Scientist: An arginine stands out from one of the target's helices, at the rim of a largely nonpolar patch beside an exposed strand. The protein is integration host factor subunit alpha from Pseudoruegeria.

The target sequence is: MSEEQEQTAGEETAPVVNRKELLERVAAEAEVRKQIARPIVEATLAVLARALAEGEEINLQPLGNIKIKRTDDNENAHVIHARIRQSKSYGENLDSEVAEAFE

The starting design, a 78-residue minibinder, is: QSEEELSKYYYELEIEVIIVIPKGQEELIEDAVLVLLTALLELRESPVKGKRTFRAVVIVANNKITSVMEELKKEENQ

Backbone model:
């Protein structure tokens, strides 16, 4: 295993999940072709974005709970203050992500 | 350490997020959603003990998204 994994930061800290990567991950998770998943993923993003823009509370696992605290409009920008809370259910602690050591 | 073992069903992340969208570019809010998802994935894969609170600033400008996240100093909740 990588003891000197300081450079393996691309593990969880670096990658930005863009639309293409999100689509690929969703299709793989659902075991469907990307063309089938694409409209669903795009609609999901649009619904979430619209909810944020309109100040609606979003409560979705595993995303968690997103609550809009306030919205400020100044001359240059629309500023959204939100709070996200995520709770982890039992049985899926962080250790399970360590590739589950089955020997 | 022991807190993690005692509360394996007790795990919370809290992120204060500030999203800045230039006027007239509200369609970029979808890109901000993607940044939020990335931050959630990062936090979920990190070792966590008790409650952790972060502040994230997501700036959308010139068709680019920049995000900065830092952990706020907070008491641990048992």
């Amino acid at each position: 295993m990588s003891e000197e994994q300081e450079q393996t930061a691309g593990e969880e800290t670096a990658p930005v999940v863009n639309r293409k990567e999100l689509l690929e991950r969703v299709a793989a998770e659902a075991e469907v072709r990307k063309q089938i998943a694409r409209p669903i993923v795009e609609a999901t993003l649009a619904v979430l974005a619209r909810a944020l823009a309109e100040g609606e509370e979003i409560n979705l696992q595993p995303l968690g709970n997103i609550k809009i605290k306030r919205t400020d409009d100044n001359e240059n920008a629309h500023v959204i203050h939100a709070r996200i809370r995520q709770s982890k259910s039992y049985g899926e602690n962080l250790d399970s992500e360590v590739a589950e050591a089955f020997e | 350490q022991s807190e993690e073992e005692l509360s394996k069903y007790y795990y919370e992340l809290e992120i204060e997020v500030i999203i800045v969208i230039p006027k007239g570019q509200e369609e970029l809010i979808e890109d901000a959603v993607l940044v939020l998802l990335t931050a959630l994935l990062e936090l979920r894969e990190s070792p966590v003990k008790g409650k952790r609170t972060f502040r994230a600033v997501v700036i959308v400008a010139n068709n680019k998204i920049t995000s900065v996240m830092e952990e706020l100093k907070k008491e641990e909740n048992q």

Colleague: That arginine is target R19, which forms a salt bridge with binder E30. The binder's first strand pairs with the target strand running from H78 to Q86, while its second helix covers target L45, L48, A49, L63 and I84. Every structure and binding effect here is inferred by computation, and none is measured.

Scientist: Does S46->L with A56->M reduce binding to the target?

Colleague: No, it is predicted to increase it, and this mutant becomes the current lead. Neither the loop position 46 nor the strand position 56 holds a steady target contact before or after. Binder L40 gains a backbone hydrogen bond to target Q86, so the benefit may be indirect.

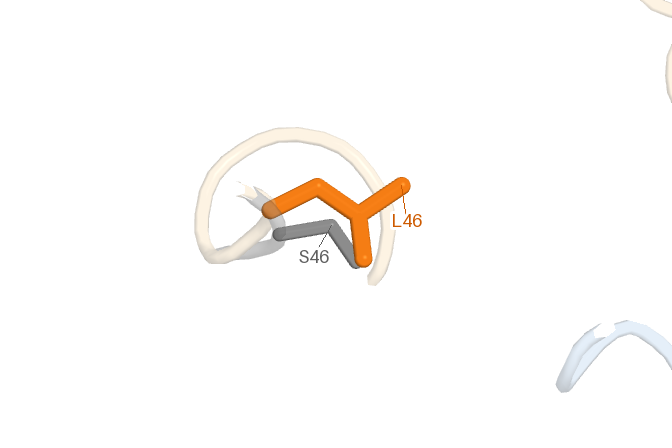
S46->L, with no target residue near enough to draw; close-ups show old side chains in gray, new ones in orange and target residues in blue. These views use one predicted model apiece and draw its polar contacts as dashes; some don't hold up in repeat predictions, and the text doesn't count them.

Scientist: What would you expect from E14->D and I19->T, both in the pairing strand?

Colleague: Expect much weaker binding. Binder E14 forms salt bridges with target R83 and R85, and the shorter aspartate keeps only the first. Binder T19 retains the backbone bond to target I80 but offers less nonpolar surface. Either change could be responsible.

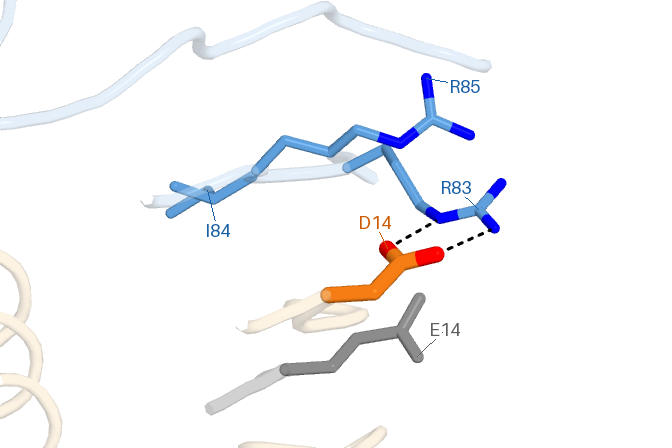
E14->D beside target R83, I84 and R85.

Scientist: Characterise the binding outcome of I29->L with L41->A, in the second helix.

Colleague: Improved binding is predicted, and both are carried forward. Isoleucine at 29 rests on target A49, whereas leucine, branching farther from the backbone, also reaches target I80. Binder A41 only grazes target L63, and binder E12 gains a salt bridge with target R85. Better filling at 29 is a plausible reason.

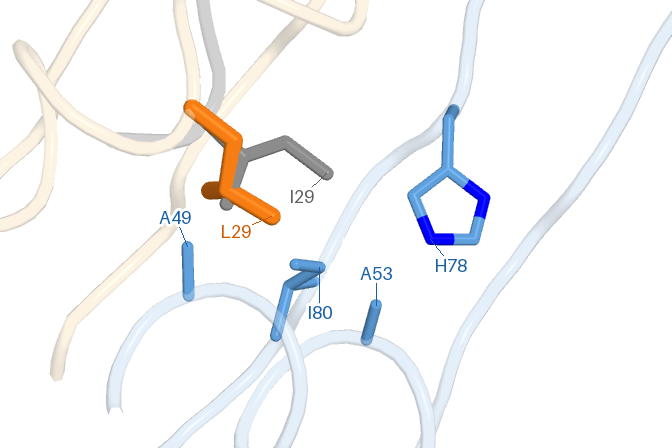
I29->L among target A49, A53, H78 and I80.

Scientist: Would L36->E with A41->G likely compromise the binder's hold?

Colleague: Yes, severely, by the prediction. Position 36 still lies against target I84, but now brings a charge to that nonpolar side chain. Glycine at 41 loses the light touch on target L63 and may also loosen the helix.

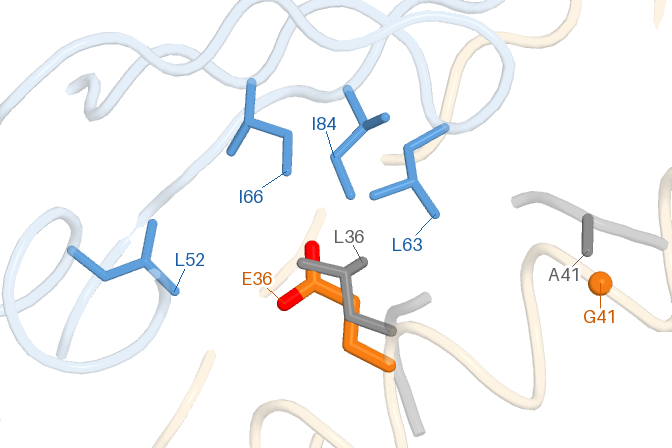
L36->E and A41->G near target L52, L63, I66 and I84.

Scientist: Does E14->D with E16->I reduce binding?

Colleague: No, predicted binding holds, and the current lead stays. Binder D14 bridges to both target R83 and R85 this time, while I16 merely brushes target A82 and R83. Since aspartate is tolerated here, I19->T looks the likelier cause of the earlier drop.

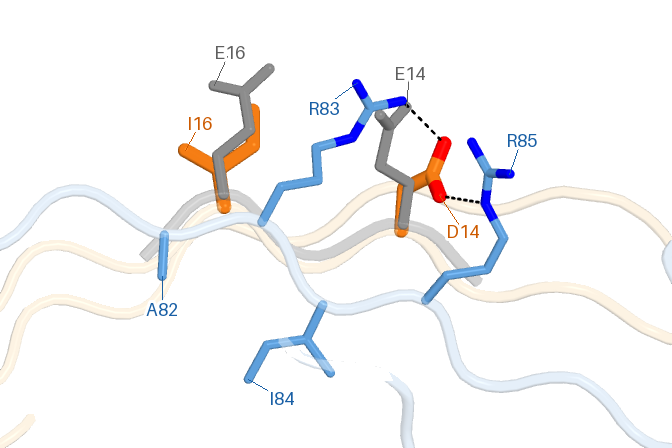
E14->D and E16->I along target A82, R83, I84 and R85.

Scientist: What would you expect if L36->I and A39->K are applied?

Colleague: Expect stronger binding, probably, so both join the current lead. Binder I36 touches target I84 less than leucine does, and K39 has no steady partner. Along the strand, binder L13 and I19 gain packing on target Q86 and I80, while I15 loses it on target I84. The contacts offer no clear explanation.

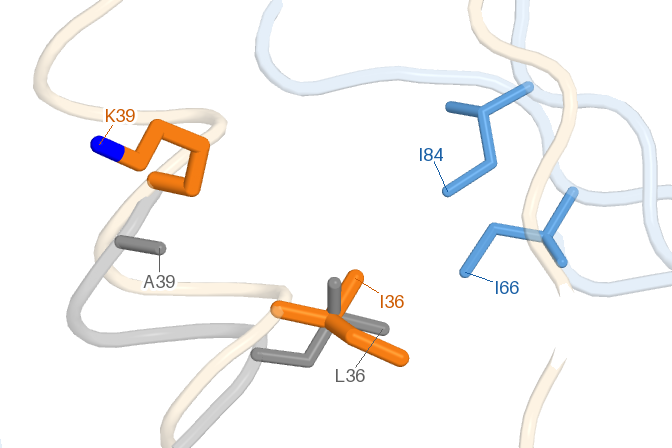
L36->I and A39->K with target I66 and I84.

Scientist: Characterise the outcome of E16->D, I19->Y, L34->K and R44->K together.

Colleague: Greatly impaired binding is predicted, with no trustworthy bound arrangement from which to read new contacts. In the current lead, binder I19 fits against target I80, and L34 nestles among target V17, N18, R19 and L22. A bulky ring at the first or a positive charge at the second could be disruptive, but the four effects cannot be separated.

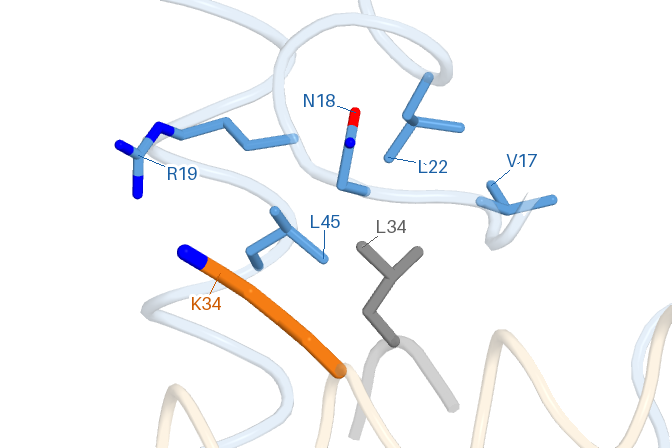
L34->K near target V17, N18, R19, L22 and L45.

Scientist: Would Y11->D with L34->W likely compromise the hold?

Colleague: Yes, the modelled hold weakens. Binder D11, in a loop, keeps tyrosine's backbone bond and packing with target K88. Tryptophan at 34 keeps target V17 and L22 but loses N18 and R19, and the binder shifts. That suggests the ring is too large for the space.

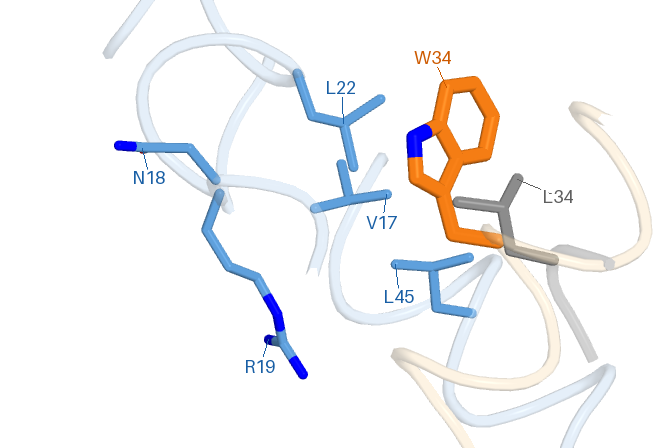
L34->W against target V17, N18, R19, L22 and L45.

Scientist: Does the combination Y9->N, E14->Q, I21->Q and R44->Q reduce binding?

Colleague: Yes, it is predicted to. Position 9 loses target Y90 and V98, neutral Q14 loses both salt bridges, and Q21 loses the backbone bond to target H78. Binder Q44 keeps its backbone bonds but leaves target P62. The strand pairing also slips, with binder Y11 replacing L13 opposite target Q86, so no single replacement can be blamed.

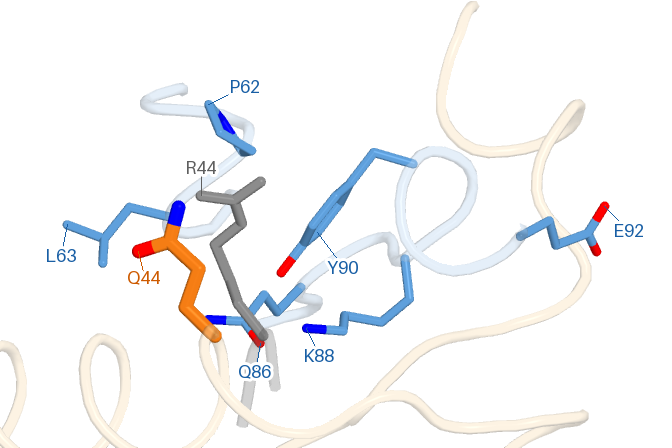
R44->Q near target P62, L63, Q86 and K88.

Scientist: What would you expect from L40->P with A41->L?

Colleague: Expect far weaker binding. Binder L40 sits on target L63 and I84 and hydrogen bonds to Q86 through its backbone. Proline loses the bond and most of the packing, L41 finds no steady partner, and the binder moves. Proline lacks the amide hydrogen a helix needs, so it probably distorts this stretch.

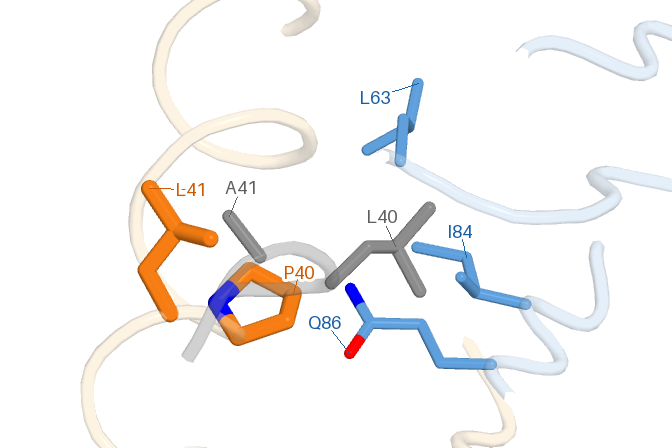
L40->P and A41->L by target L63, I84 and Q86.

Scientist: Characterise the outcome of Q1->N with I15->V.

Colleague: Essentially unchanged binding is predicted, and neither is kept. The binder's first residue gives up only a faint contact with target F102. Valine at 15 preserves the backbone bond to target I84, which does not need the extra carbon of isoleucine.

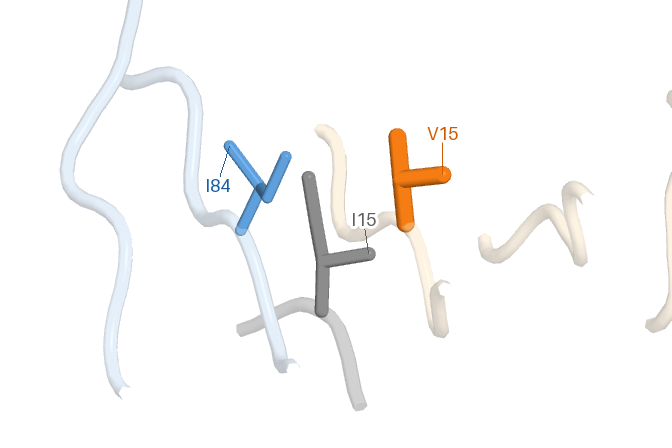
I15->V opposite target I84.

Scientist: Would I15->T with P22->M likely compromise the hold?

Colleague: Unlikely; the computed hold stays about the same, as does the current lead. Binder T15 also keeps the bond to target I84, so this position seems to accept various beta-branched residues, which suit strands. Binder M22 packs against target N76, where proline only skims it, but binder E26 loses target H78.

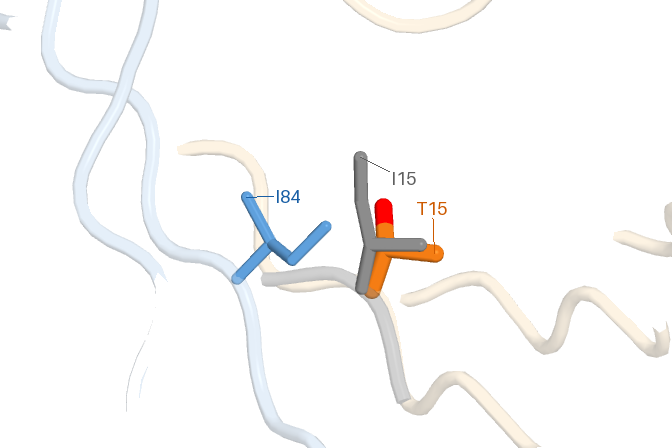
I15->T opposite target I84.

Scientist: Do L13->I, R44->Q, V68->T and K73->S together reduce binding?

Colleague: No, they are predicted to increase it, and all four enter the current lead. Binder I13 keeps the backbone bond to target Q86 while its packing moves to K88. Binder Q44 trades packing on target P62 and Q86 for L63 and stays bonded to K88. Removing a positive charge near that lysine may help, although R44->Q also appears in the weaker mutant with the slipped strand. Positions 68 and 73 make no steady target contact.

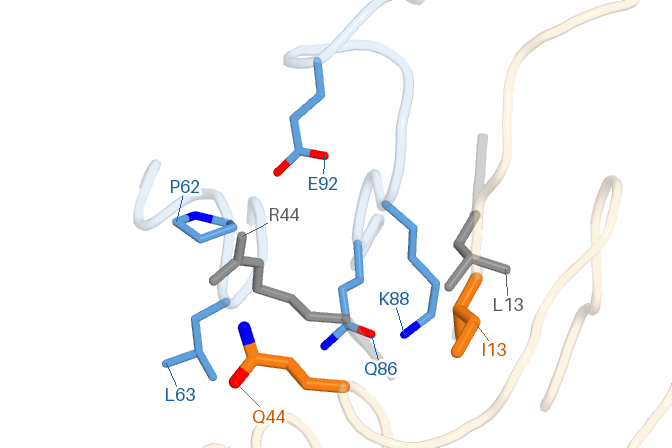
R44->Q and L13->I around target P62, L63, Q86 and K88.

Scientist: What would you expect from E14->Q, I36->E, Q44->M and L46->F?

Colleague: Expect much weaker binding. At 14, the salt bridge to target R85 becomes a hydrogen bond, and E36 again puts charge near target I84. Binder positions 43, 44 and 46 all lose their backbone bonds to target K88, and M44 leaves target L63 for Q86. The end of the helix seems to come unanchored, though the cause is not isolated.

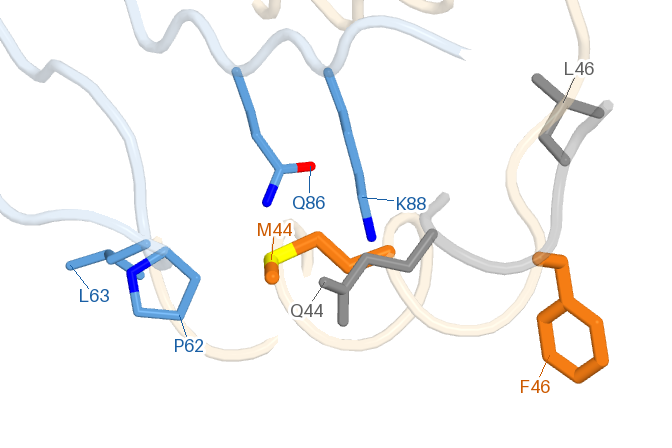
Q44->M and L46->F near target P62, L63, Q86 and K88.

Scientist: Characterise the outcome of P22->A with L40->A.

Colleague: Impaired binding is predicted. Position 22 grazes target N76 and A77 either way. Binder A40 keeps the backbone bond to target Q86 but is too short to reach L63 and I84. Because alanine suits helices, this suggests that leucine's nonpolar bulk matters in itself.

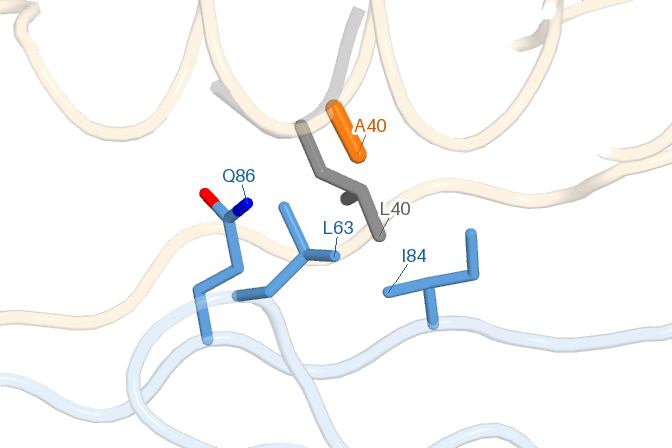
L40->A facing target L63, I84 and Q86.

Scientist: Would I13->L with L43->E likely compromise the hold?

Colleague: Yes, the predicted loss is large. Binder L13 returns to packing on target Q86, as in earlier leads. Glutamate at 43 loses the backbone bond to target K88 and forms no salt bridge in exchange. Binder L40 also loses its bond to target Q86, and Q44 leaves target L63, so the helix end again appears unsettled.

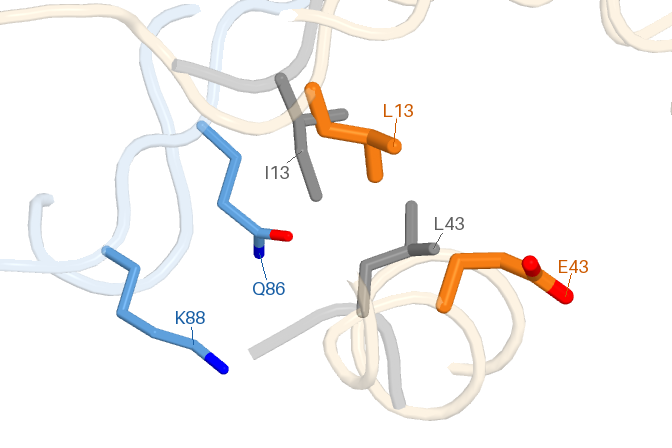
I13->L and L43->E beside target Q86 and K88.

Scientist: Does L29->I with L40->P reduce binding?

Colleague: Yes, sharply, according to the prediction. Binder L29 now spans target A49, L52, A53 and I80, whereas isoleucine hardly reaches A49. Proline at 40 again gives up target L63 and the bond to Q86, and the binder shifts. Both ends of the helix lose contact, so the damage may be shared.

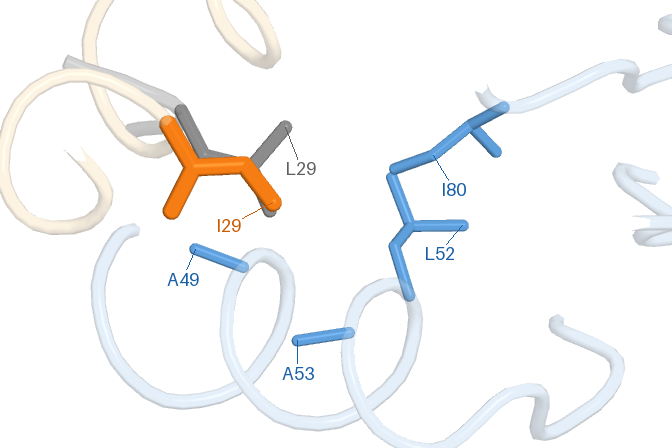
L29->I among target A49, L52, A53 and I80.

Scientist: What would you expect from I18->F, E26->N, E30->A and L43->V?

Colleague: Expect weaker binding, likely. Binder F18 still lies on target H81, but N26 loses the hydrogen bond to target H78. Binder A30 gives up the salt bridge to target R19 and the packing on A46 and A49, while V43 loses its bond to target K88. Any of these losses could contribute.

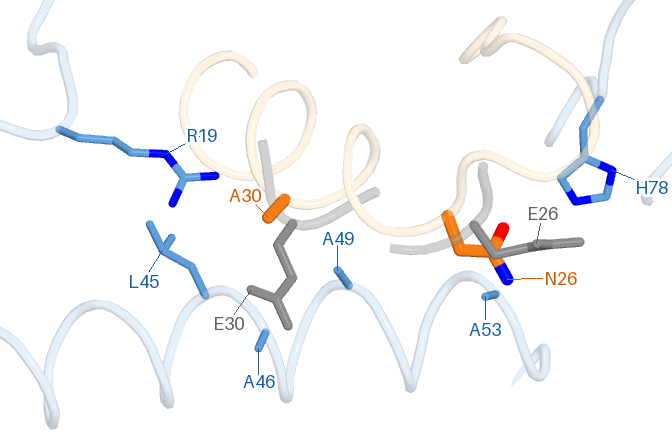
E30->A and E26->N near target R19, L45, A46, A49, A53 and H78.

Scientist: Which design comes out best overall?

Colleague: The current lead, which carries L13->I, I29->L, L36->I, A39->K, L41->A, R44->Q, S46->L, A56->M, V68->T and K73->S. It is predicted to bind far better than the starting design, with a confidently modelled interface.

Its sequence is: QSEEELSKYYYEIEIEVIIVIPKGQEELLEDAVLVILTKLAELQELPVKGKRTFRMVVIVANNKITSTMEELSKEENQ

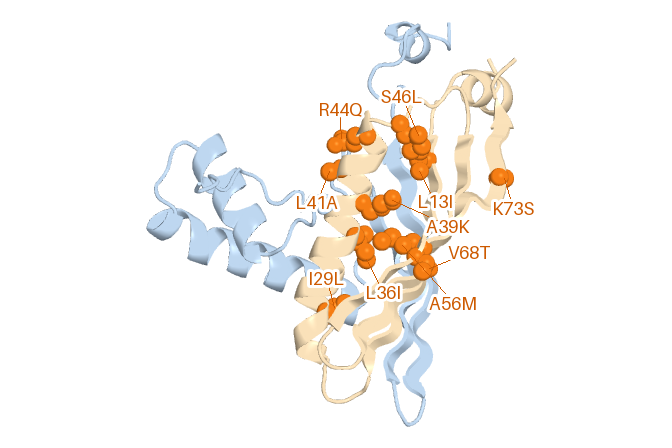
The final complex, with the target in pale blue, the binder in pale orange and side chains that differ from the start as orange spheres.

Scientist: So what does this target want from a binder?

Colleague: The predictions favor a strand paired in register, with binder positions 11 to 23 bonding along the target backbone from K88 to N76. They favor isoleucine at 13 and 19, and acids at 12 and 14 near target R83 and R85. Position 15 accepts isoleucine, valine or threonine.

On the helix, they favor leucine at 29 for target A49, L52, A53 and I80, at 34 for target V17 to R19, and at 40 for target L63 and I84. Binder V33 adds nonpolar packing, E26 bonds to target H78, and E30 and D31 pair with target R19. Binder L43, Q44 and L46 hold target K88 through their backbones.

The replacements to avoid, judging from mutants with several changes at once, are proline or alanine at 40, glutamate at 36 or 43, lysine or tryptophan at 34, threonine or tyrosine at 19, and loss of the acid at 14 or 30. Overall, the predictions favor well-fitted aliphatic side chains in the middle of the site and acids facing the arginines at its rim.